Designing a nanobody against polyprenyl synthetase

The target is polyprenyl synthetase from Pseudomonadaceae, possibly a single domain of it: MQVYARAIGLAFQVQDDILDVESDTATLGKRQGADIARDKPTYPALLGLEAAKHYALELRDQALQALSPFDAAAEPLRQLARYIVERRH

The starting nanobody, numbered sequentially like the target: QVQLQQSGGGLVQAGGSLRLSCAASGRGASTRPMGWFRQAPGKEREFVGGIFGYSGYATYADSVRGRFTISRDDAKATVYLQMNSLKPEDTAVYYCATSELFGFLLNPEDYDIWGQGTQVTVSS

Backbone model:
Amino acid sequence: MQVYARAIGLAFQVQDDILDVESDTATLGKRQGADIARDKPTYPALLGLEAAKHYALELRDQALQALSPFDAAAEPLRQLARYIVERRH
Amino acid sequence: QVQLQQSGGGLVQAGGSLRLSCAASGRGASTRPMGWFRQAPGKEREFVGGIFGYSGYATYADSVRGRFTISRDDAKATVYLQMNSLKPEDTAVYYCATSELFGFLLNPEDYDIWGQGTQVTVSS
Repeated sequence: MQVYARAIGLAFQVQDDILDVESDTATLGKRQGADIARDKPTYPALLGLEAAKHYALELRDQALQALSPFDAAAEPLRQLARYIVERRH
Repeated sequence: QVQLQQSGGGLVQAGGSLRLSCAASGRGASTRPMGWFRQAPGKEREFVGGIFGYSGYATYADSVRGRFTISRDDAKATVYLQMNSLKPEDTAVYYCATSELFGFLLNPEDYDIWGQGTQVTVSS
């Protein structure tokens, strides 16, 4: 469960960063100053956008693997892992 | 428990090429992410490149992009670092690394299983 929770938390953060970059091309100036000046670098800025997308998928697969010892009762957790990287908002 | 055995390395002239190998053994060896780091004398370990365990996607530090290539042979559970167009500043001990729990490919603190290190020396 610790591996699952860590992978999910990272996947959620990575996917949020990806969605922000993809949705903000038309509104770039509105958000960039806050992220650059105050927050730690986003994963797309550290890795590049394509690498960040692959990282989110890798974290999903690690979360699913952490659940491999469990039966159908863990299916809601499996669906959460898939949802995090598939969501658009 | 995964163990990493490195091979390759040595002395090469500037402009030359080397291939380093990192063979993993143990449970889950073929699906692990693998990072490559290097450490020059008196410097901290720096990220060179890495490869994701499930997707096989590879990423590289800017200083080596276009010159180094990471690949995998899943049947041998072995990751390779092909180093082309070598420069004297590439001289370092090179390490492969992975983690029991997944971490970021960029930070050495995210890795808890390390190979023994392989010296690469590039003469001018």

All structures and binding outcomes here are computed predictions, not measurements.

1. Q: Can F52W with F102T be regarded as beneficial for engaging the target? A: No, the pair is predicted to be detrimental. In the working design, the binder's Phe52 in CDR2 rests against the target's His54, Tyr55 and Glu58, while Phe102 in CDR3 meets the target's Tyr55, Leu59 and Gln62. The mutant has no reliable placement. Tryptophan may crowd the first site, or threonine may underfill the second, but the two effects cannot be separated here.

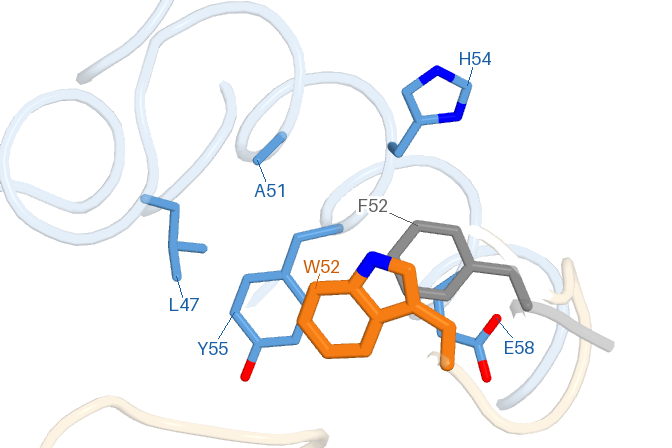
F52W beside the target's His54, Tyr55 and Glu58, with the old side chain gray, the new one orange and target residues blue. The close-ups each come from a single predicted structure, whose polar contacts are dashed; the discussion ignores those that don't recur across predictions.

2. Q: Does F52L make the binder less effective? A: No, it is predicted to be about equally effective. The binder's Leu52 covers the same target residues as phenylalanine did: His54, Tyr55 and Glu58. This suggests that a moderately sized hydrophobic side chain is enough, with no need for a ring. The working design keeps Phe52.

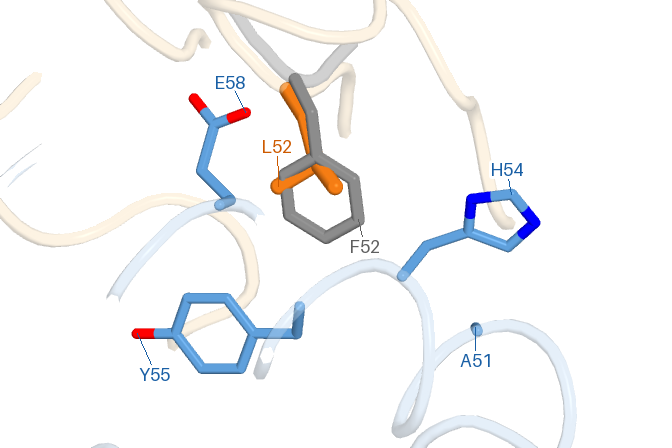
F52L with the target's Ala51, His54, Tyr55 and Glu58.

3. Q: What do T31V and G103A do to binding? A: Nothing notable; predicted binding holds steady. The binder's Thr31 in CDR1 only grazes the target's Glu58, and valine makes no lasting contact. In CDR3, Ala103 brushes the target's Tyr55 just as glycine did. Both positions seem peripheral in this pose, and neither swap is kept.

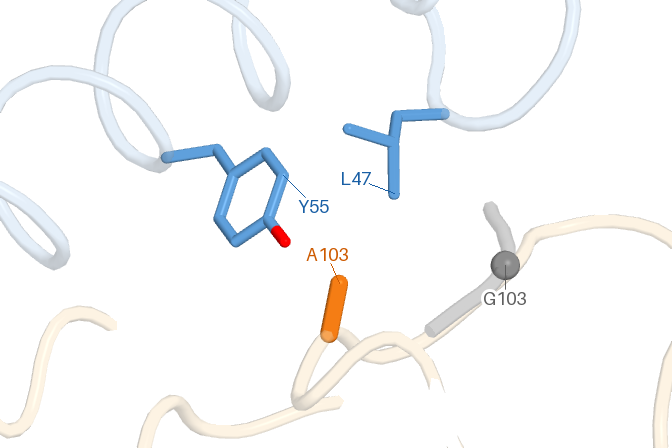
G103A near the target's Leu47 and Tyr55.

4. Q: Is binding preserved, improved or reduced after F52S, Y54R and S55N? A: Reduced, by prediction. All three swaps fall in CDR2, where the backbones of the binder's Gly53, Tyr54 and Ser55 hydrogen-bond to the target's Glu58. Tyr54 also lies along the target's Glu58, Asp61, Gln62 and Gln65. The mutant finds no convincing pose. Replacing two rings with polar side chains may strip away the packing around those bonds, though no single swap can be blamed.

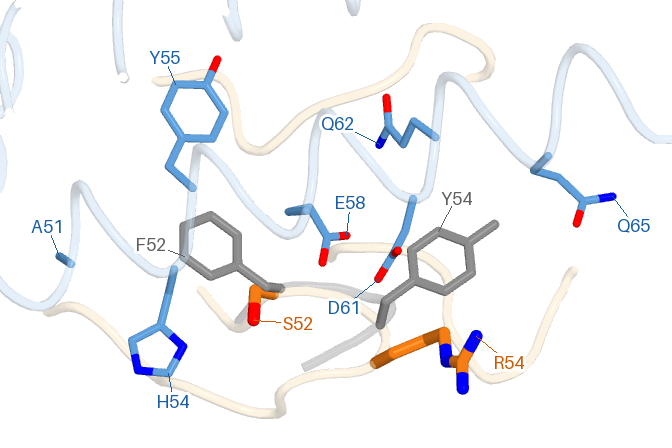
F52S and Y54R with the target's His54, Tyr55, Glu58, Asp61 and Gln62.

5. Q: Are Y54W, F102T and D110E together beneficial? A: No, they are predicted to be detrimental, and the mutant cannot be placed with confidence. The binder's Asp110 in CDR3 has no regular target contact, so suspicion falls on Tyr54 and Phe102, which both touch the target's Gln62. F102T has now appeared in two weaker mutants, but always in company, so its role is unproven.

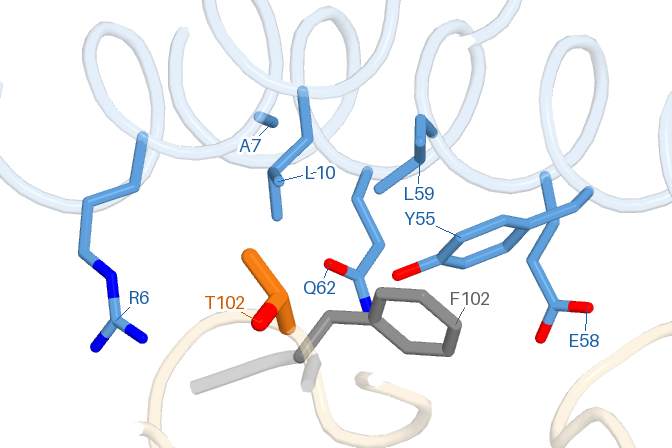
F102T among the target's Tyr55, Leu59 and Gln62.

6. Q: Does F102L render the binder less effective? A: No, the prediction is about level. The binder's Phe102 sits against the target's Tyr55, Leu59 and Gln62, whereas Leu102 leans on the target's Arg6. The new contact may compensate for the old ones, and the ring appears dispensable. The working design is unchanged.

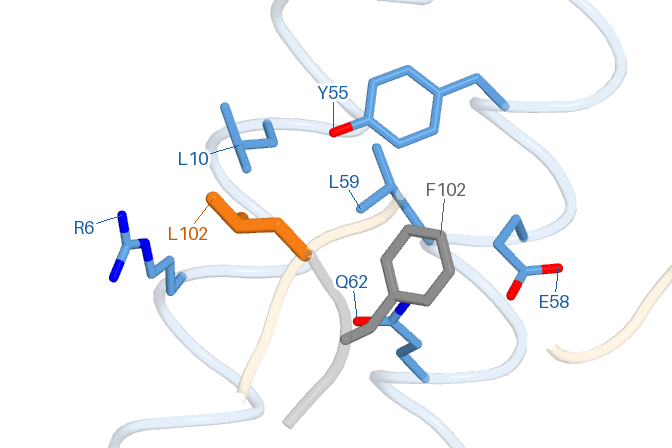
F102L with the target's Arg6, Tyr55, Leu59 and Gln62.

7. Q: What happens to binding when F102L is paired with L106V? A: Little; modelled binding holds steady. The binder's Leu102 now just skims the target's Tyr55. Shortening Leu106 to valine gives up its contact with the target's Leu47, but the binder's neighboring Leu105 takes that contact over. CDR3 seems able to rearrange to cover this hydrophobic spot. Neither swap is carried forward.

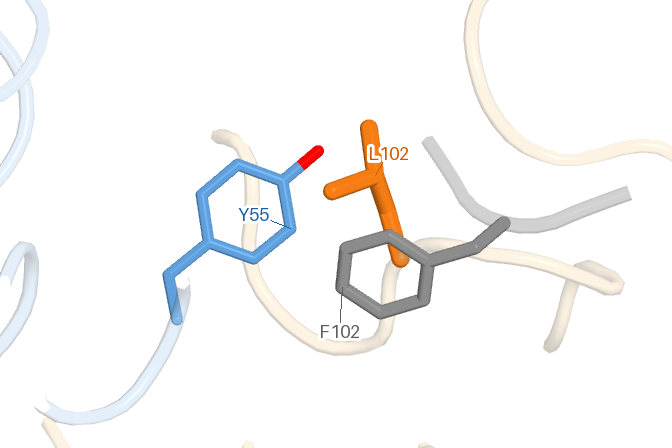
F102L next to the target's Tyr55.

8. Q: Is binding preserved, improved or reduced by F52W alone? A: It is predicted to be reduced. The binder's Phe52 fits against the target's His54, Tyr55 and Glu58, but with tryptophan no dependable pose emerges. Since leucine is tolerated, the likely problem is the size or shape of the double ring. This swap would suffice to explain the first mutant, leaving F102T an open question.

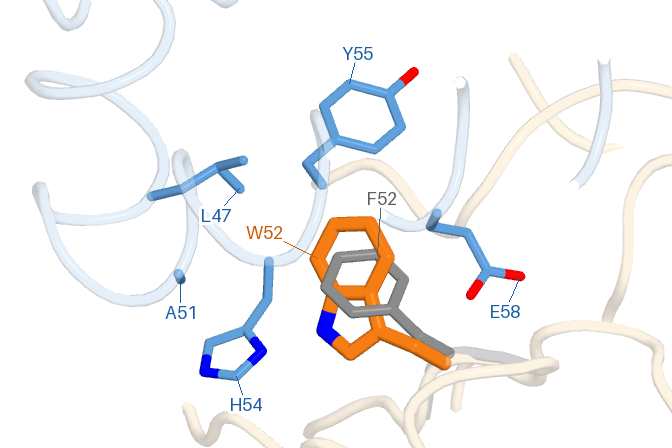
F52W with the target's Ala51, His54, Tyr55 and Glu58.

9. Q: Can L101V be counted as beneficial? A: No, it is inconsequential in the prediction. The binder's Leu101 in CDR3 lightly touches the target's Val3 and Arg6, and valine settles against Arg6. Neither hydrocarbon side chain can pair with the arginine's charge, which may be why the exchange matters so little. Leu101 stays.

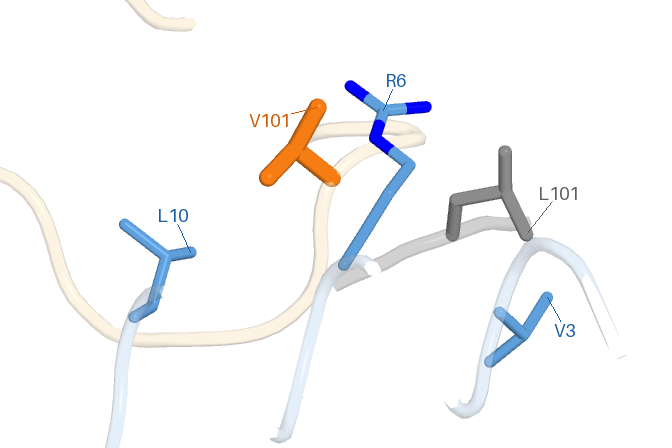
L101V near the target's Val3, Arg6 and Leu10.

10. Q: Do F102Y and G103R make the binder less effective? A: No, computed binding is much the same. Of the target residues that the binder's Phe102 touched, Tyr102 retains Gln62 but loses Tyr55 and Leu59. Arg103 extends to the target's Leu10 and Tyr55, meeting both only faintly, and the binder's Leu105 picks up the target's Tyr43. Gains and losses apparently cancel, and the pair is set aside.

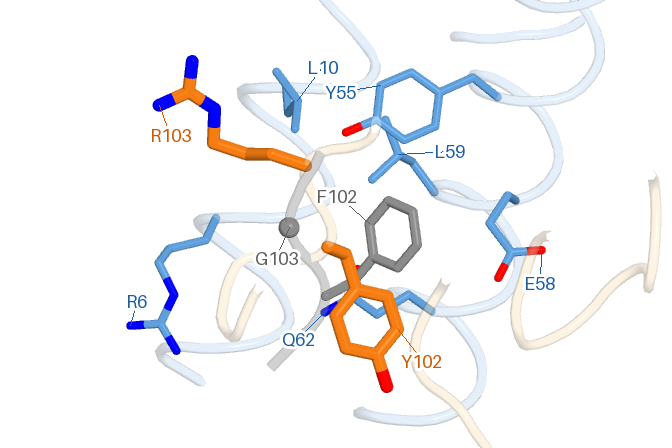
F102Y and G103R with the target's Leu10, Tyr55, Leu59 and Gln62.

11. Q: What does F52K do to binding? A: It weakens predicted binding. Lysine might seem a good partner for the target's Glu58, yet the mutant has no trustworthy pose. The binder's Phe52 also covers the target's His54 and Tyr55, and a flexible, charged chain is probably a poor substitute there. Together with the leucine and tryptophan mutants, this points to a site that needs a hydrophobic group of limited size.

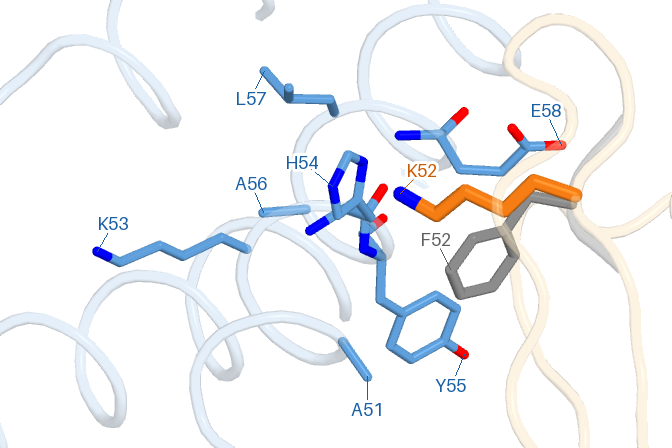
F52K with the target's His54, Tyr55 and Glu58.

12. Q: Is binding preserved, improved or reduced following Y54R? A: The prediction has it reduced. The binder's Tyr54 lies across the target's Glu58, Asp61, Gln62 and Gln65, so arginine would have two acidic neighbors. Even so, the mutant cannot be positioned reliably. Close packing beside the backbone bond to Glu58 may matter more than opposite charges, whose attraction must repay the cost of shedding water.

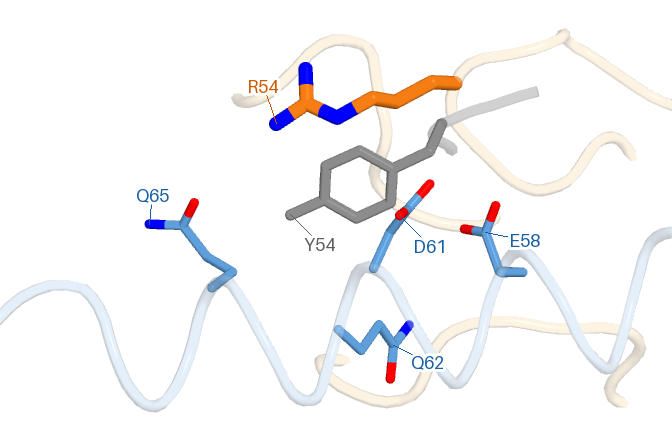
Y54R with the target's Glu58, Asp61, Gln62 and Gln65.

13. Q: Can L101D, G103R and L106P be regarded as beneficial? A: Yes, the combination is predicted to be beneficial. The binder's Asp101 forms a salt bridge with the target's Arg6, which leucine only grazed. Arg103 brushes the target's Leu10 as well as Tyr55, and Pro106 touches the target's Leu46 in addition to Leu47.

Elsewhere, the backbones of the binder's Thr31 and Phe102 gain hydrogen bonds to the target's Gln62 and Tyr55, respectively. The binder's Pro33 meets the target's Glu58, while its Ser55 loses the backbone bond to that residue. The salt bridge is an appealing explanation, and proline may steady the loop, but neither is tested alone. All three swaps enter the working design.

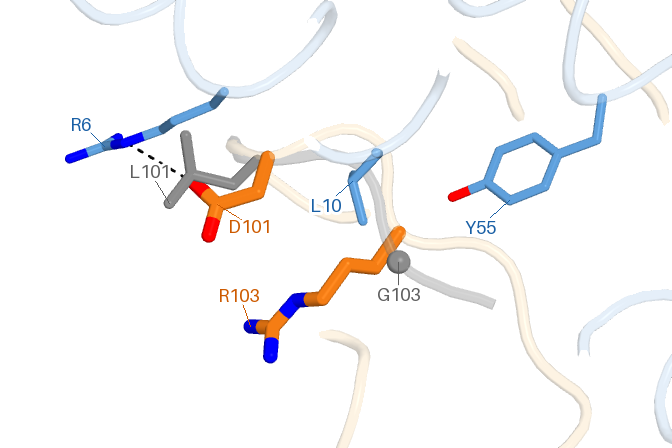
L101D and G103R with the target's Arg6, Leu10 and Tyr55.

14. Q: Do F52M, Y54R and F102Y leave the binder less effective? A: Yes, it is predicted to be far less effective, with no credible pose. The swaps replace both of the binder's rings beside the target's Glu58, along with Phe102, which now touches the target's Val3 and Gln62 and bonds to Tyr55 through its backbone. Y54R was harmful by itself earlier and is the leading suspect, but the other two may contribute.

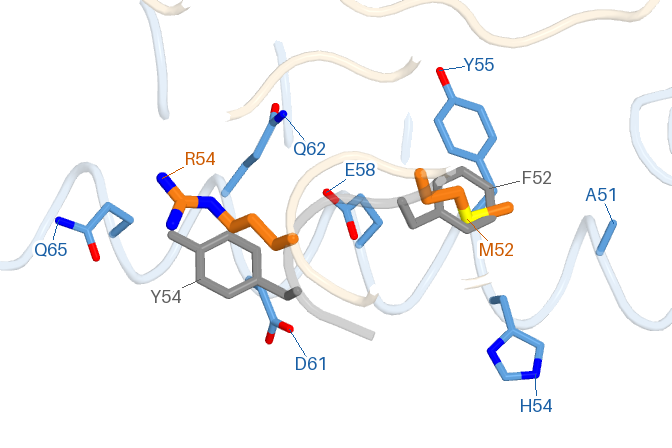
F52M and Y54R with the target's His54, Tyr55, Glu58, Asp61 and Gln62.

15. Q: What do Y54L and F102L do to binding? A: They strengthen predicted binding. The binder's Leu54 preserves tyrosine's backbone bond to the target's Glu58 and its packing against Glu58, Asp61 and Gln62. Leu102 trades the target's Val3 for Ala7 and Leu59, keeping Gln62 and the backbone bond to Tyr55.

The binder's Ser55 now bonds to the target's Glu58 through both backbone and side chain, and Asp101 adds a backbone bond to the target's Arg6. Two contacts lapse: the binder's Pro33 with Glu58, and its Tyr57 with the target's Glu50. The smaller leucines may let both loops seat better. F102L alone was neutral in the starting design, so the gain could come from Y54L, the pairing or the altered CDR3. Both swaps are kept.

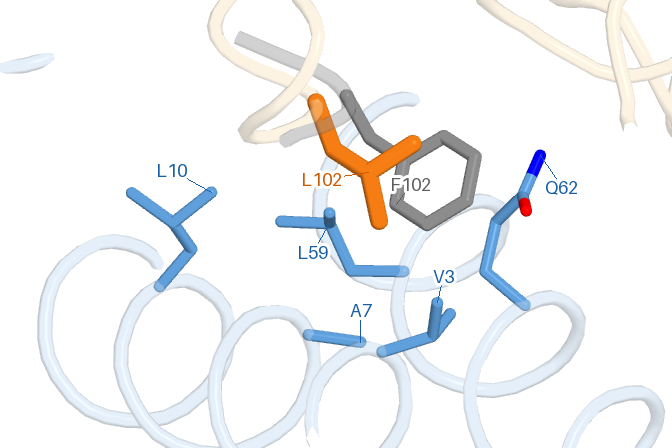
F102L with the target's Val3, Ala7, Leu59 and Gln62.

16. Q: Is binding preserved, improved or reduced by F52L in this working design? A: It is preserved in the prediction. The binder's Leu52 again matches phenylalanine against the target's His54, Tyr55 and Glu58. At the target's Arg6, the binder's Asp101 exchanges its backbone bond for a salt bridge, and Arg103 no longer sits close to that like charge. These shifts bring no clear net gain, so Phe52 remains.

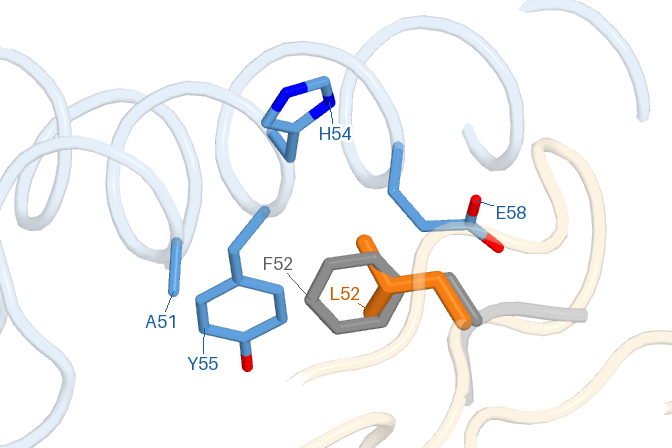
F52L against the target's Ala51, His54, Tyr55 and Glu58.

17. Q: Is Y57N beneficial for engaging the target? A: No, it is predicted to be strongly detrimental. The binder's Tyr57 in CDR2 rests on the target's Ala51 and His54, and with asparagine there is no well-defined pose. A short polar amide probably cannot replace the broad surface that the ring lays against this helix. Tyr57 looks like an anchor, although only this one replacement is tried.

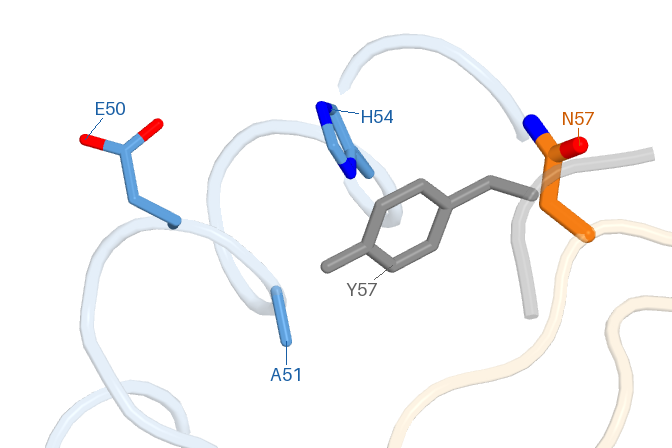
Y57N with the target's Glu50, Ala51 and His54.

18. Q: Does L105G render the binder less effective? A: No, it is predicted to be more effective. The binder's Leu105 in CDR3 lies against the target's Tyr43, Leu46 and Leu47, while glycine merely skims Leu47, so local contacts do not explain the gain. Farther along the loop, Arg103 moves clear of the target's like-charged Arg6 and settles on the target's Leu10. Asp101 forms a salt bridge with Arg6 in place of its backbone bond.

Glycine may free the loop to adopt a better shape. The same changes at Arg6 accompanied F52L without benefit, so they are unlikely to be the whole reason. L105G joins the working design.

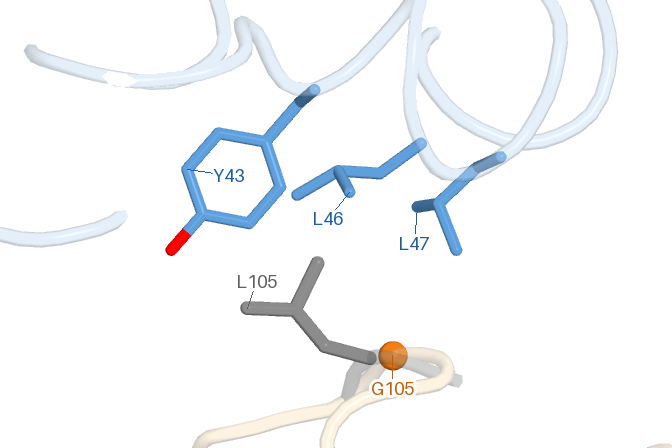
L105G beside the target's Tyr43, Leu46 and Leu47.

19. Q: What do F52K, L54T and D101Q do to binding? A: They weaken predicted binding sharply, leaving no secure pose. The binder loses Phe52 against the target's His54, Tyr55 and Glu58, and Leu54 against the target's Glu58, Asp61 and Gln62. Neutral glutamine also cannot reproduce Asp101's salt bridge to the target's Arg6. F52K was already harmful alone, so the cost of the other swaps is unknown. None is kept.

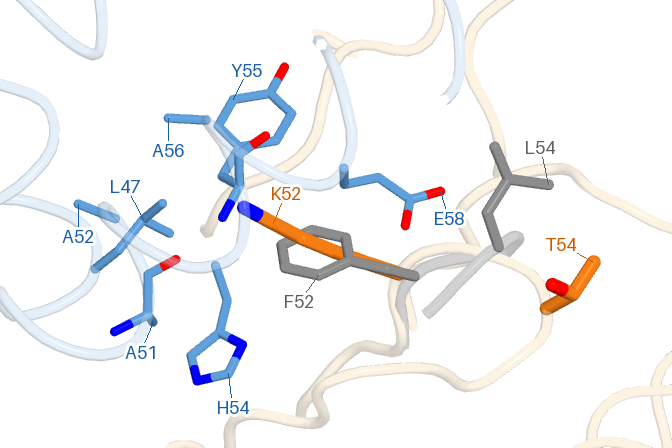
F52K and L54T with the target's Ala51, His54, Tyr55 and Glu58.

The best design is mutant 18, which carries Y54L, L101D, F102L, G103R, L105G and L106P. It is predicted to bind far better than the starting nanobody, with a confidently modelled interface.

Its sequence: QVQLQQSGGGLVQAGGSLRLSCAASGRGASTRPMGWFRQAPGKEREFVGGIFGLSGYATYADSVRGRFTISRDDAKATVYLQMNSLKPEDTAVYYCATSEDLRFGPNPEDYDIWGQGTQVTVSS

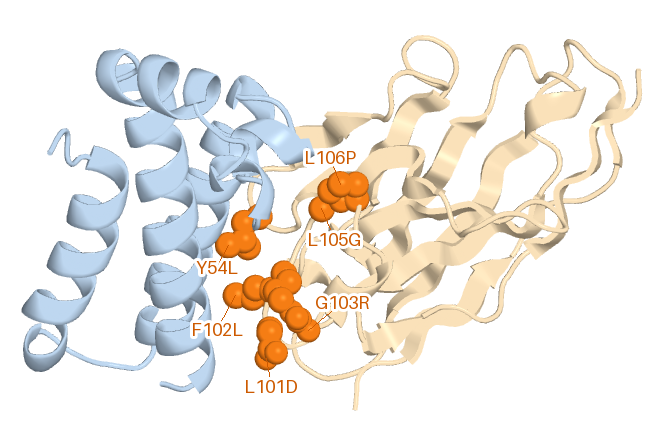
The whole final complex, with the target pale blue, the binder pale orange and the side chains that differ from the start as orange spheres.

What does this target want from a binder? The predictions favor a CDR2 that fits closely along the target helix running from Glu50 to Gln62. The backbones of binder residues 53 to 55, and the Ser55 side chain, hydrogen-bond to the target's Glu58. Around them, the favored binder residues are phenylalanine or leucine at 52, leucine or tyrosine at 54, and tyrosine at 57. In CDR1, the Thr31 backbone adds a bond to the target's Gln62.

In CDR3, the favored combination places Asp101 opposite the target's Arg6, Leu102 against its Ala7, Leu59 and Gln62, and Arg103 on its Leu10. The binder's Phe104 covers the target's Leu47 and Tyr55, and the backbones of 102 and 104 both bond to that tyrosine. A flexible Gly105 follows, then Pro106 on the target's Leu46. Of these CDR3 swaps, only the glycine shows a predicted benefit as a single change.

The predictions argue against tryptophan or lysine at binder position 52, arginine at 54 and asparagine at 57. Acidic target residues near CDR2 are not reason enough to add positive charge, since uncharged side chains that pack well fare better there.